# Redesigning a minibinder for a bifunctional nuclease family protein

A lone tryptophan sits on a strand of our target, a bifunctional nuclease family protein. The site around it combines greasy and acidic strand residues with a charged C-terminal tail. Our binder is a helical miniprotein of 63 residues. Every structure here comes from a model, and every effect on binding is predicted from those structures rather than measured.

The target: MLSQPPVLVEVELLDVAIEETTEAFVMFLKEVNGNRILPIWIGQNEGQSIKIALENFKVPRPLTHDLIKSIFLAFNAKVEKVVINGLKNSTYHARLILRQGKRLISIDARPSDAVAIAVRIGAPIFVVKEIMESSGVEPEKNQ

The starting binder: MTLAEFFASEKFKEYTEEYGANNPFFKRLISLFLRIIEDGDEEAEREAEELIKEFIKEYKKPY

The predicted pose of the binder on its target:
């Protein structure tokens, strides 16, 4: 008998912040039905890609994540959701959950790449409850 | 230094890894961040800058 599925918390991309001296990027994922915020430090290229999508900037050529979206469409694969499902040695892990016909396919991904794709496609983003409990930040009162 | 720049900084990353997500300092910064993003709150921006200055002064580096 398989173990029970993990409890998932739905989140949305709130913002991407940049430290210009180091060009470090952090994305903020906010609970849809709560008040916790999960910060995840991400790479420069992925951070720029997320920022472009979040702000709906037009680019002359498809970025890598636009190309990936097109590949999924070409193979009739629908991204059903993104799940941030692991934290090991201060590194977050994610899964892209695809449906192709009757098949469900789970692809390991960096959270930055998974979110970059999700924002472009409009796919829902989830975090495993235990990760939100350990790493999510609740804002101070008087929010 | 803006609050956004601070959140992306190595200092803030190290602090969150060492002291955990439920630290009252983080909660206050996140509240200010929300006021800045959602409301364009200039007072929150100034308050955040002061908190960052205090944090940098008080954060003890190993070296």
């Amino acid at each position: 008998m398989l173990s029970q599925p993990p409890v998932l918390v739905e989140v949305e991309l709130l913002d991407v912040a940049i430290e210009e001296t180091t060009e470090a990027f952090v994305m903020f994922l906010k609970e849809v039905n709560g008040n916790r915020i999960l910060p995840i430090w991400i790479g420069q290229n992925e951070g720029q890609s997320i920022k472009i999508a979040l702000e709906n900037f037009k680019v002359p050529r498809p970025l890598t994540h636009d190309l990936i979206k097109s590949i999924f469409l070409a193979f009739n694969a629908k991204v059903e959701k993104v799940v941030i499902n692991g934290l090991k040695n201060s590194t977050y892990h994610a899964r892209l959950i695809l449906r192709q016909g009757k098949r469900l396919i789970s692809i390991d991904a960096r959270p930055s790449d998974a979110v970059a794709i999700a924002v472009r496609i409009g796919a829902p983003i989830f975090v495993v409850k235990e990760i939100m409990e350990s790493s999510g930040v609740e804002p101070e009162k008087n929010q | 230094m803006t609050l956004a720049e601070f959140f992306a900084s190595e200092k803030f990353k190290e602090y969150t890894e060492e002291y955990g997500a439920n630290n009252p300092f983080f909660k206050r910064l996140i509240s200010l961040f929300l006021r800045i993003i959602e409301d364009g709150d200039e007072e929150a921006e100034r308050e955040a800058e002061e908190l960052i200055k205090e944090f940098i002064k008080e954060y003890k580096k190993p070296y």

At the outset, the binder's first two helices meet the target's Trp41, while its third runs from the target's Leu14 and Asp15 to the tail around Glu140. Each mutant is built on the best design so far, the baseline, and compared with it. Replacements always refer to the binder.

1. With F12L+K13L, the complex is likely looser than the baseline. Phe12 and Lys13, in the binder's second helix, both rest against the target's Trp41. The mutant has no reliable pose, so we cannot tell where the leucines go or which is responsible.

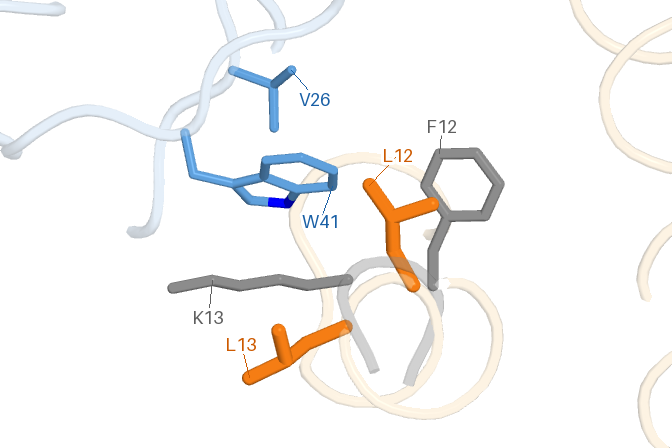
F12L+K13L near the target's Val26 and Trp41, with old side chains in gray, new ones in orange and target residues in blue. In every panel, a dashed line is a polar contact in that particular model; only those that persist from model to model count as bonds in the text.

2. For T16E+E17Q, the computed effect on binding is strongly negative. In the second helix, Thr16 leans on the target's Trp41 and Glu17 only grazes its Ser90. The mutant cannot be placed with confidence. A carboxylate may be unwelcome against the indole ring, though the two replacements are not separated.

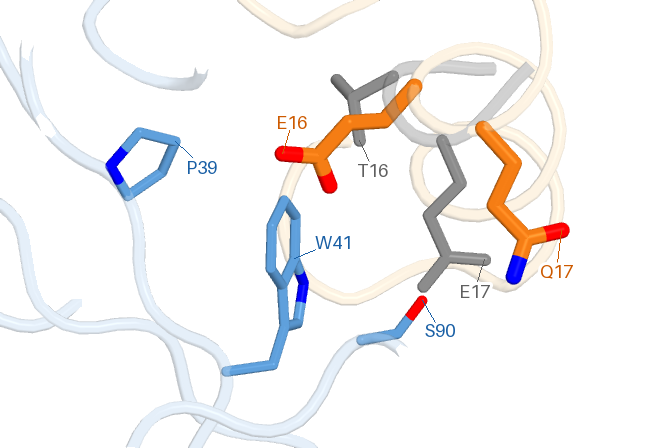
T16E+E17Q laid onto the baseline's pose, near the target's Pro39, Trp41 and Ser90.

3. With A8R+K13I, predicted binding deteriorates sharply. The binder's Ala8, in the first helix, fits against the target's Ile18 and Glu19, and Lys13 lies on Trp41. Again no dependable pose emerges. Arginine may be too big for an alanine's space, or a branched isoleucine may be a poor substitute for lysine's long chain.

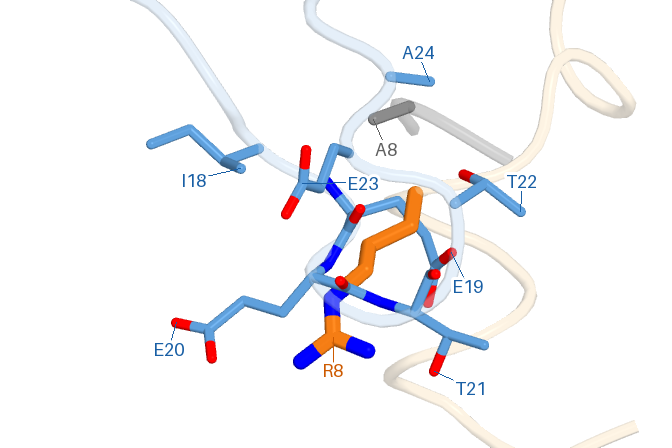
A8R laid onto the baseline's pose, beside the target's stretch from Ile18 to Ala24.

4. The complex bearing T16V+S31Y is likely tighter than the baseline. Val16 keeps threonine's contact with the target's Trp41, offering a methyl in place of a hydroxyl. In the third helix, Tyr31 gives up serine's hydrogen bond to the target's Glu140 backbone but spreads across Pro139, Glu140 and Lys141. The binder's Lys27 gains a salt bridge to Glu140, and its Arg28 shifts to Lys141, hydrogen bonding to the backbone. Better nonpolar contact at either position could explain the gain. Both replacements enter the baseline.

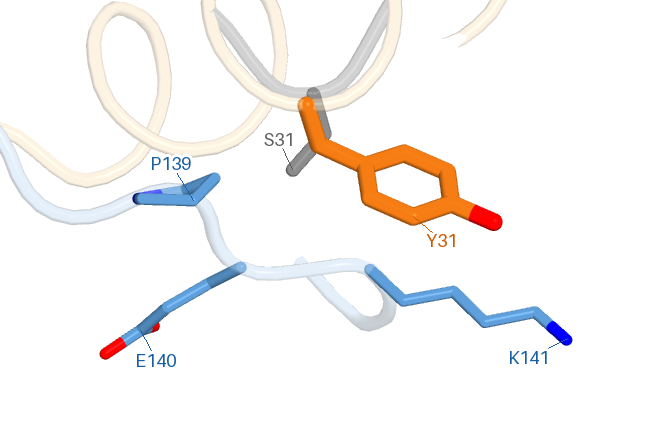
S31Y beside the target's Pro139, Glu140 and Lys141.

5. For K27R+Y31S, the computed outcome is roughly flat. Arg27 loses lysine's salt bridge to the target's Glu140 but hydrogen bonds to the Glu138 backbone. Ser31 recovers its old hydrogen bond while surrendering the ring's broader contact, and the binder's Arg28 lets go of Lys141. Gains and losses may cancel, and the baseline stays.

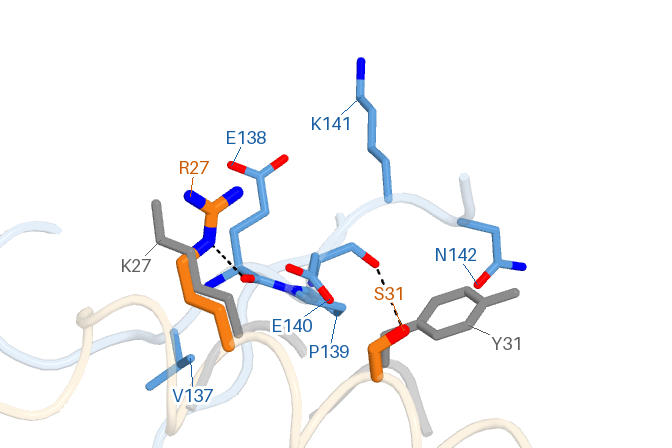
K27R+Y31S along the target's tail, from Val137 to Asn142.

6. With E5M+F12A, binding probably persists about unchanged. Met5, in the first helix, brushes the target's Ile18 and Glu19 as lightly as glutamate did. Ala12 loses the contact with Trp41, which suggests that the Phe12 ring is dispensable here. Neither replacement is kept.

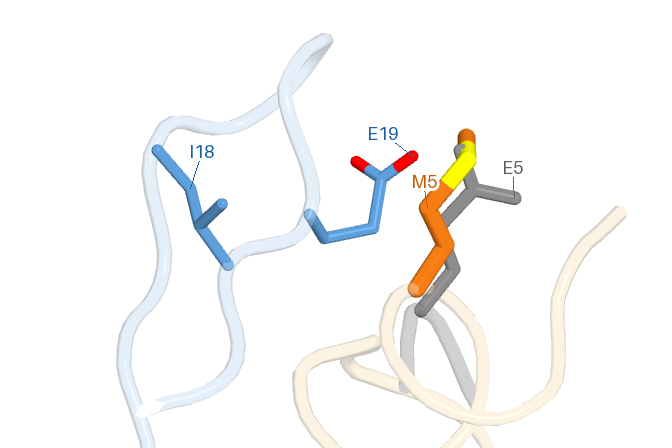
E5M near the target's Ile18 and Glu19.

7. The complex bearing F33Y is likely much tighter than the baseline. Phe33, in the third helix, already lies against the target's Asp15 and Phe28. Tyrosine preserves both contacts and adds a hydrogen bond to Asp15. The binder's Ala8 also picks up Phe25, and its Leu34 picks up Leu14. This lone replacement earns the credit, plausibly because its ring suits the aromatic neighbor while its hydroxyl suits the acidic one. Tyr33 joins the baseline.

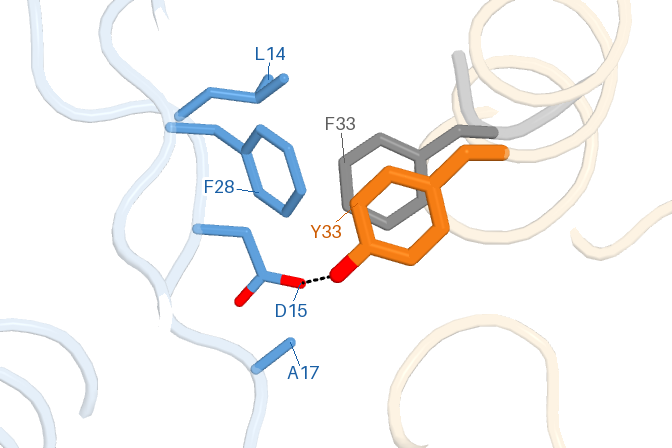
F33Y among the target's Leu14, Asp15, Ala17 and Phe28.

8. For E5Q, the computed effect is negative. The binder's Glu5 now rests on the target's Glu19, whereas Gln5 hydrogen bonds to Glu20 instead. Elsewhere, the binder's Ala21 loses touch with Ser135. Removing a negative charge beside acidic residues sounds helpful, and the contacts do not clearly explain the setback.

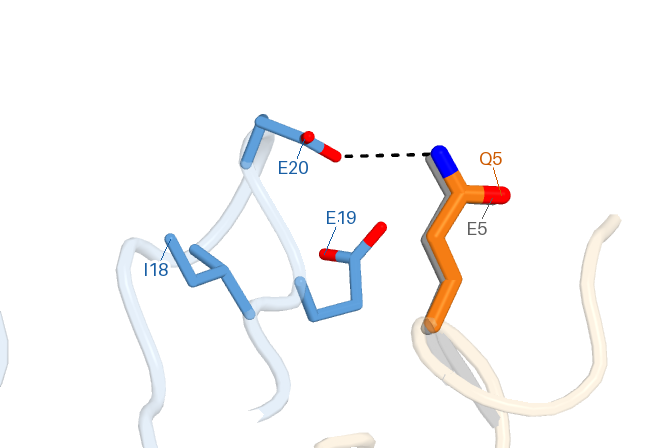
E5Q near the target's Ile18, Glu19 and Glu20.

9. With F12K+N22M, predicted binding falls steeply. In the baseline, Phe12 only skims the target's Trp41, and Asn22, in the loop before the third helix, skims Gly136, Val137 and Glu138. The mutant has no trustworthy pose, and such light contacts do not account for the loss. Since alanine was tolerated at position 12, the missing ring alone is an unlikely cause.

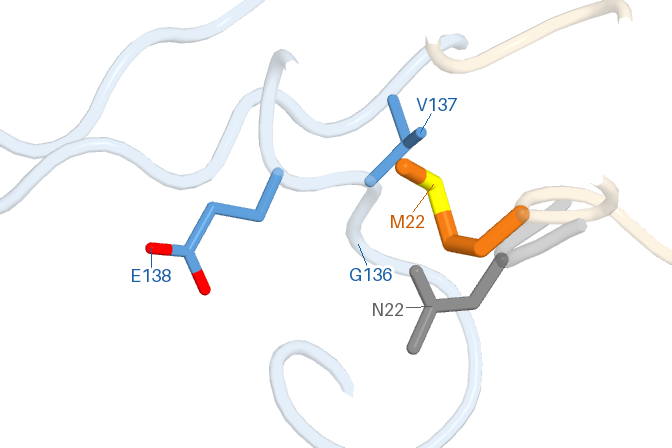
N22M laid onto the baseline's pose, near the target's Gly136, Val137 and Glu138.

10. The complex bearing F26Y+K27R is likely far looser than the baseline. Tyr26, in the third helix, touches the target's Pro39 and Val137 just as phenylalanine did. Arg27 adds a hydrogen bond to the Glu138 backbone and a salt bridge to Glu140, while the binder's Ala8 loses Phe25. Arginine appeared in mutant 5 without a net penalty, so suspicion falls on Tyr26, whose hydroxyl may lack a partner in these greasy surroundings.

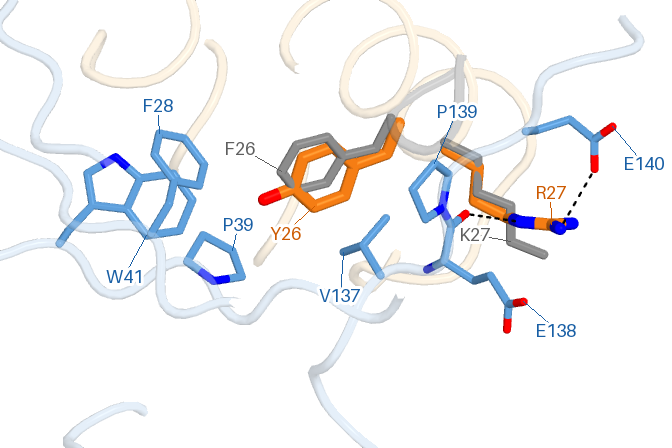
F26Y+K27R near the target's Phe28, Pro39, Trp41 and Val137 to Glu140.

11. For F7W, the computed outcome is strongly negative. Like Phe7, the new tryptophan in the first helix contacts the target's Phe28 and makes a backbone hydrogen bond to Trp41, and it also reaches Ala17. But the binder's Ile30 loses Phe28, and its Ala8 slips from Phe25 to Ala24. The larger ring may be crowding its neighbors out of position.

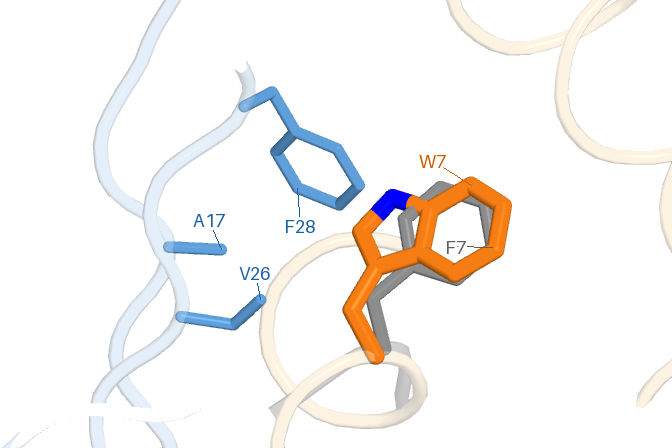
F7W beside the target's Ala17, Val26 and Phe28.

12. With R28H+L34K, binding probably deteriorates a great deal. In the third helix, His28 trades arginine's hydrogen bond to the target's Lys141 backbone for one to Asn142, and touches both residues. Leu34 had nestled against the target's Leu14, Ile37 and Pro39's distant counterpart in the tail, Pro139, but Lys34 only grazes Lys30 and Asn35. Abandoning that hydrophobic patch is the likelier cause, although neither replacement is tested alone.

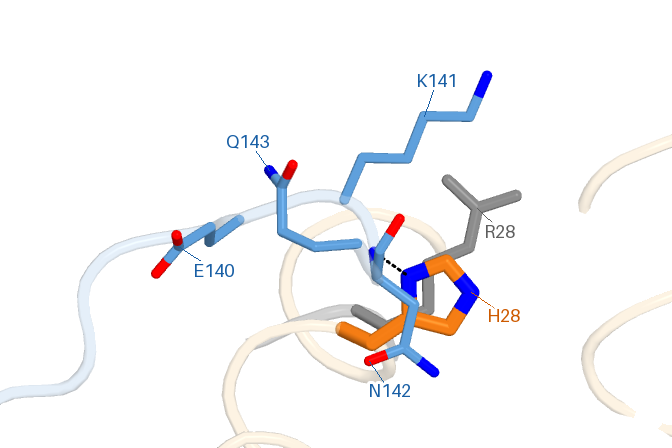
R28H beside the target's Glu140, Lys141, Asn142 and Gln143.

13. The complex bearing F7N+Y31F is likely much looser than the baseline. The binder's Phe7 had met the target's Phe28 and Trp41, and its Tyr31 had covered Pro139 to Lys141. No convincing pose remains. Swapping an aromatic ring for a small polar amide is the more drastic change, so F7N is the main suspect, but Y31F cannot be cleared.

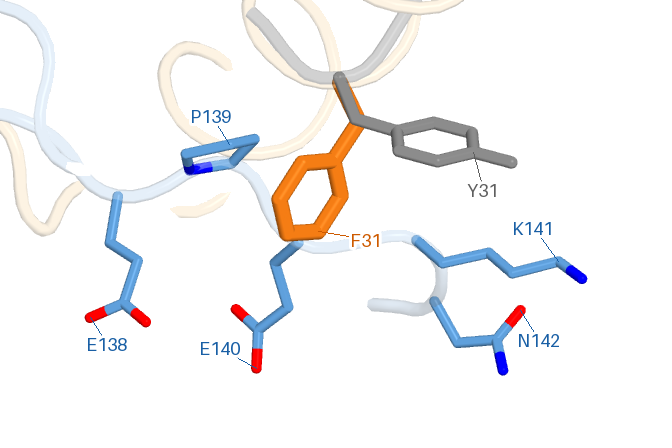
Y31F laid onto the baseline's pose, along the target's Glu138 to Asn142.

14. For K27R+I37L, the computed effect is positive. Arg27 keeps lysine's contacts with the target's Val137 and Glu140, including the backbone-to-backbone hydrogen bond with Glu140. It adds a salt bridge there and a hydrogen bond to the Glu138 backbone, which the binder's Asn22 now also engages. Further along the third helix, Leu37 touches Asp15 as well as Leu14. Arginine's reach seems suited to this acidic tail, but its mixed history means leucine may matter as much. Both enter the baseline.

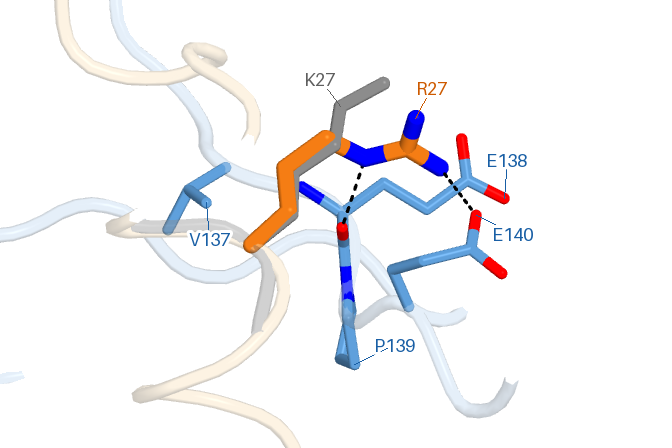
K27R along the target's Val137, Glu138, Pro139 and Glu140.

15. With K13R+D39E, predicted binding holds about steady. Arg13 lies against the target's Trp41 as lysine did, consistent with either long, positive side chain suiting an aromatic ring. Position 39, in the binder's third helix, makes no lasting target contact with either acid. The baseline is unchanged.

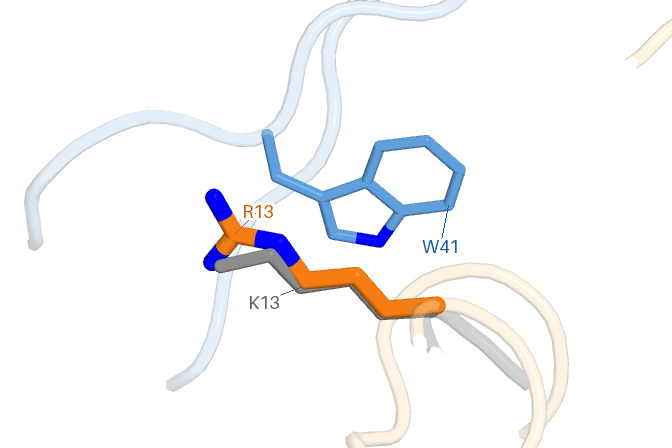
K13R beside the target's Trp41.

16. The complex bearing E10P+K13R is likely no different from the baseline. Arg13 again rests on the target's Trp41. Pro10, early in the second helix, touches Thr22, whereas glutamate had no steady partner. The extra contact brings no evident benefit, and neither replacement is carried forward.

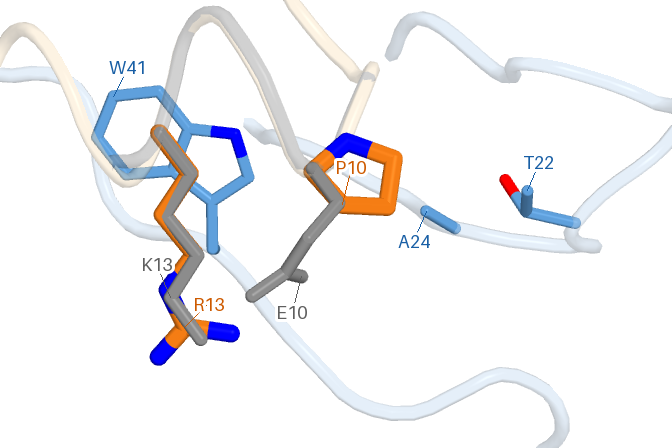
E10P+K13R near the target's Thr22, Ala24 and Trp41.

17. For V16E+A21M, the computed outcome is strongly negative. Glu16 loses valine's contact with the target's Trp41, and Met21, in the binder's loop, meets Pro39 and Val137 instead of Ser135. The first helix suffers too, losing contacts with Glu19 and Phe25 and the backbone hydrogen bond to Trp41. This echoes mutant 2 and suggests that glutamate fits position 16 poorly, though methionine may contribute.

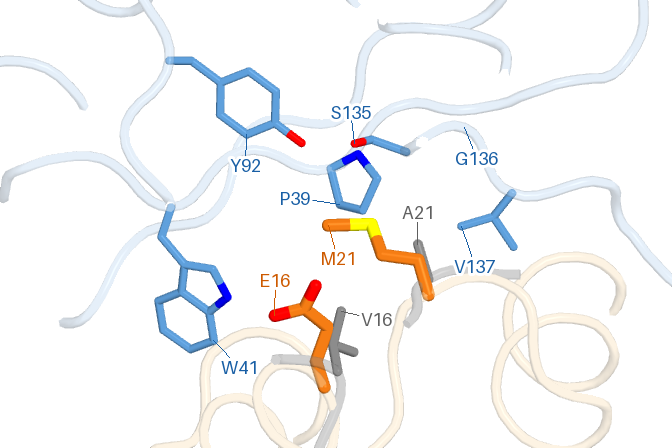
V16E+A21M near the target's Pro39, Trp41, Tyr92 and Ser135 to Val137.

The best design overall is mutant 14, carrying T16V+K27R+S31Y+F33Y+I37L. Its interface is modelled with confidence, and it is predicted to bind far better than the starting binder.

Its sequence: MTLAEFFASEKFKEYVEEYGANNPFFRRLIYLYLRILEDGDEEAEREAEELIKEFIKEYKKPY

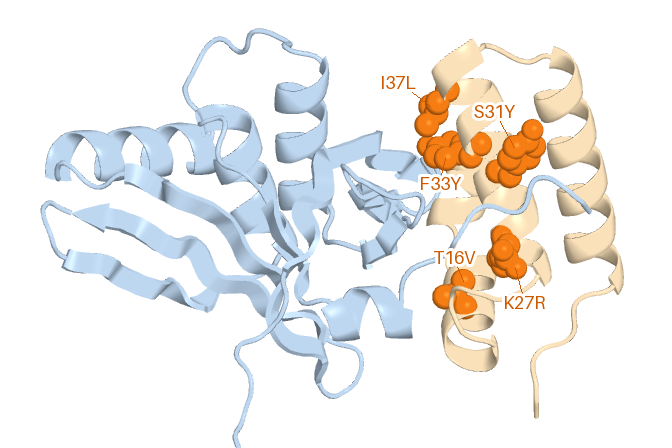
The final complex, with the target in pale blue, the binder in pale orange and the side chains that differ from the start as orange spheres.

What does this target want from a binder? On the strands, the predictions most clearly favor tyrosine at binder position 33, pairing with the target's Asp15 while resting on Phe28. They favor phenylalanine at position 7 and nonpolar side chains across the rest of this patch: Phe26, Leu34, Leu37 and the unvaried Ile30. Beside the target's Trp41, they favor a small, uncharged residue such as valine at binder position 16 and lysine or arginine at 13. Along the target's tail, the preferred combination has Arg27 reaching Glu138 and Glu140, Arg28 holding the Lys141 backbone, and Tyr31 covering Pro139 to Lys141.

The predictions argue against tryptophan at binder position 7 and glutamine at 5. More tentatively, since these came in pairs, they disfavor asparagine at 7, bulk at 8, leucine or isoleucine at 13, glutamate at 16, tyrosine at 26 and lysine at 34. A new polar group looks most promising where the packing survives and the target offers it a partner.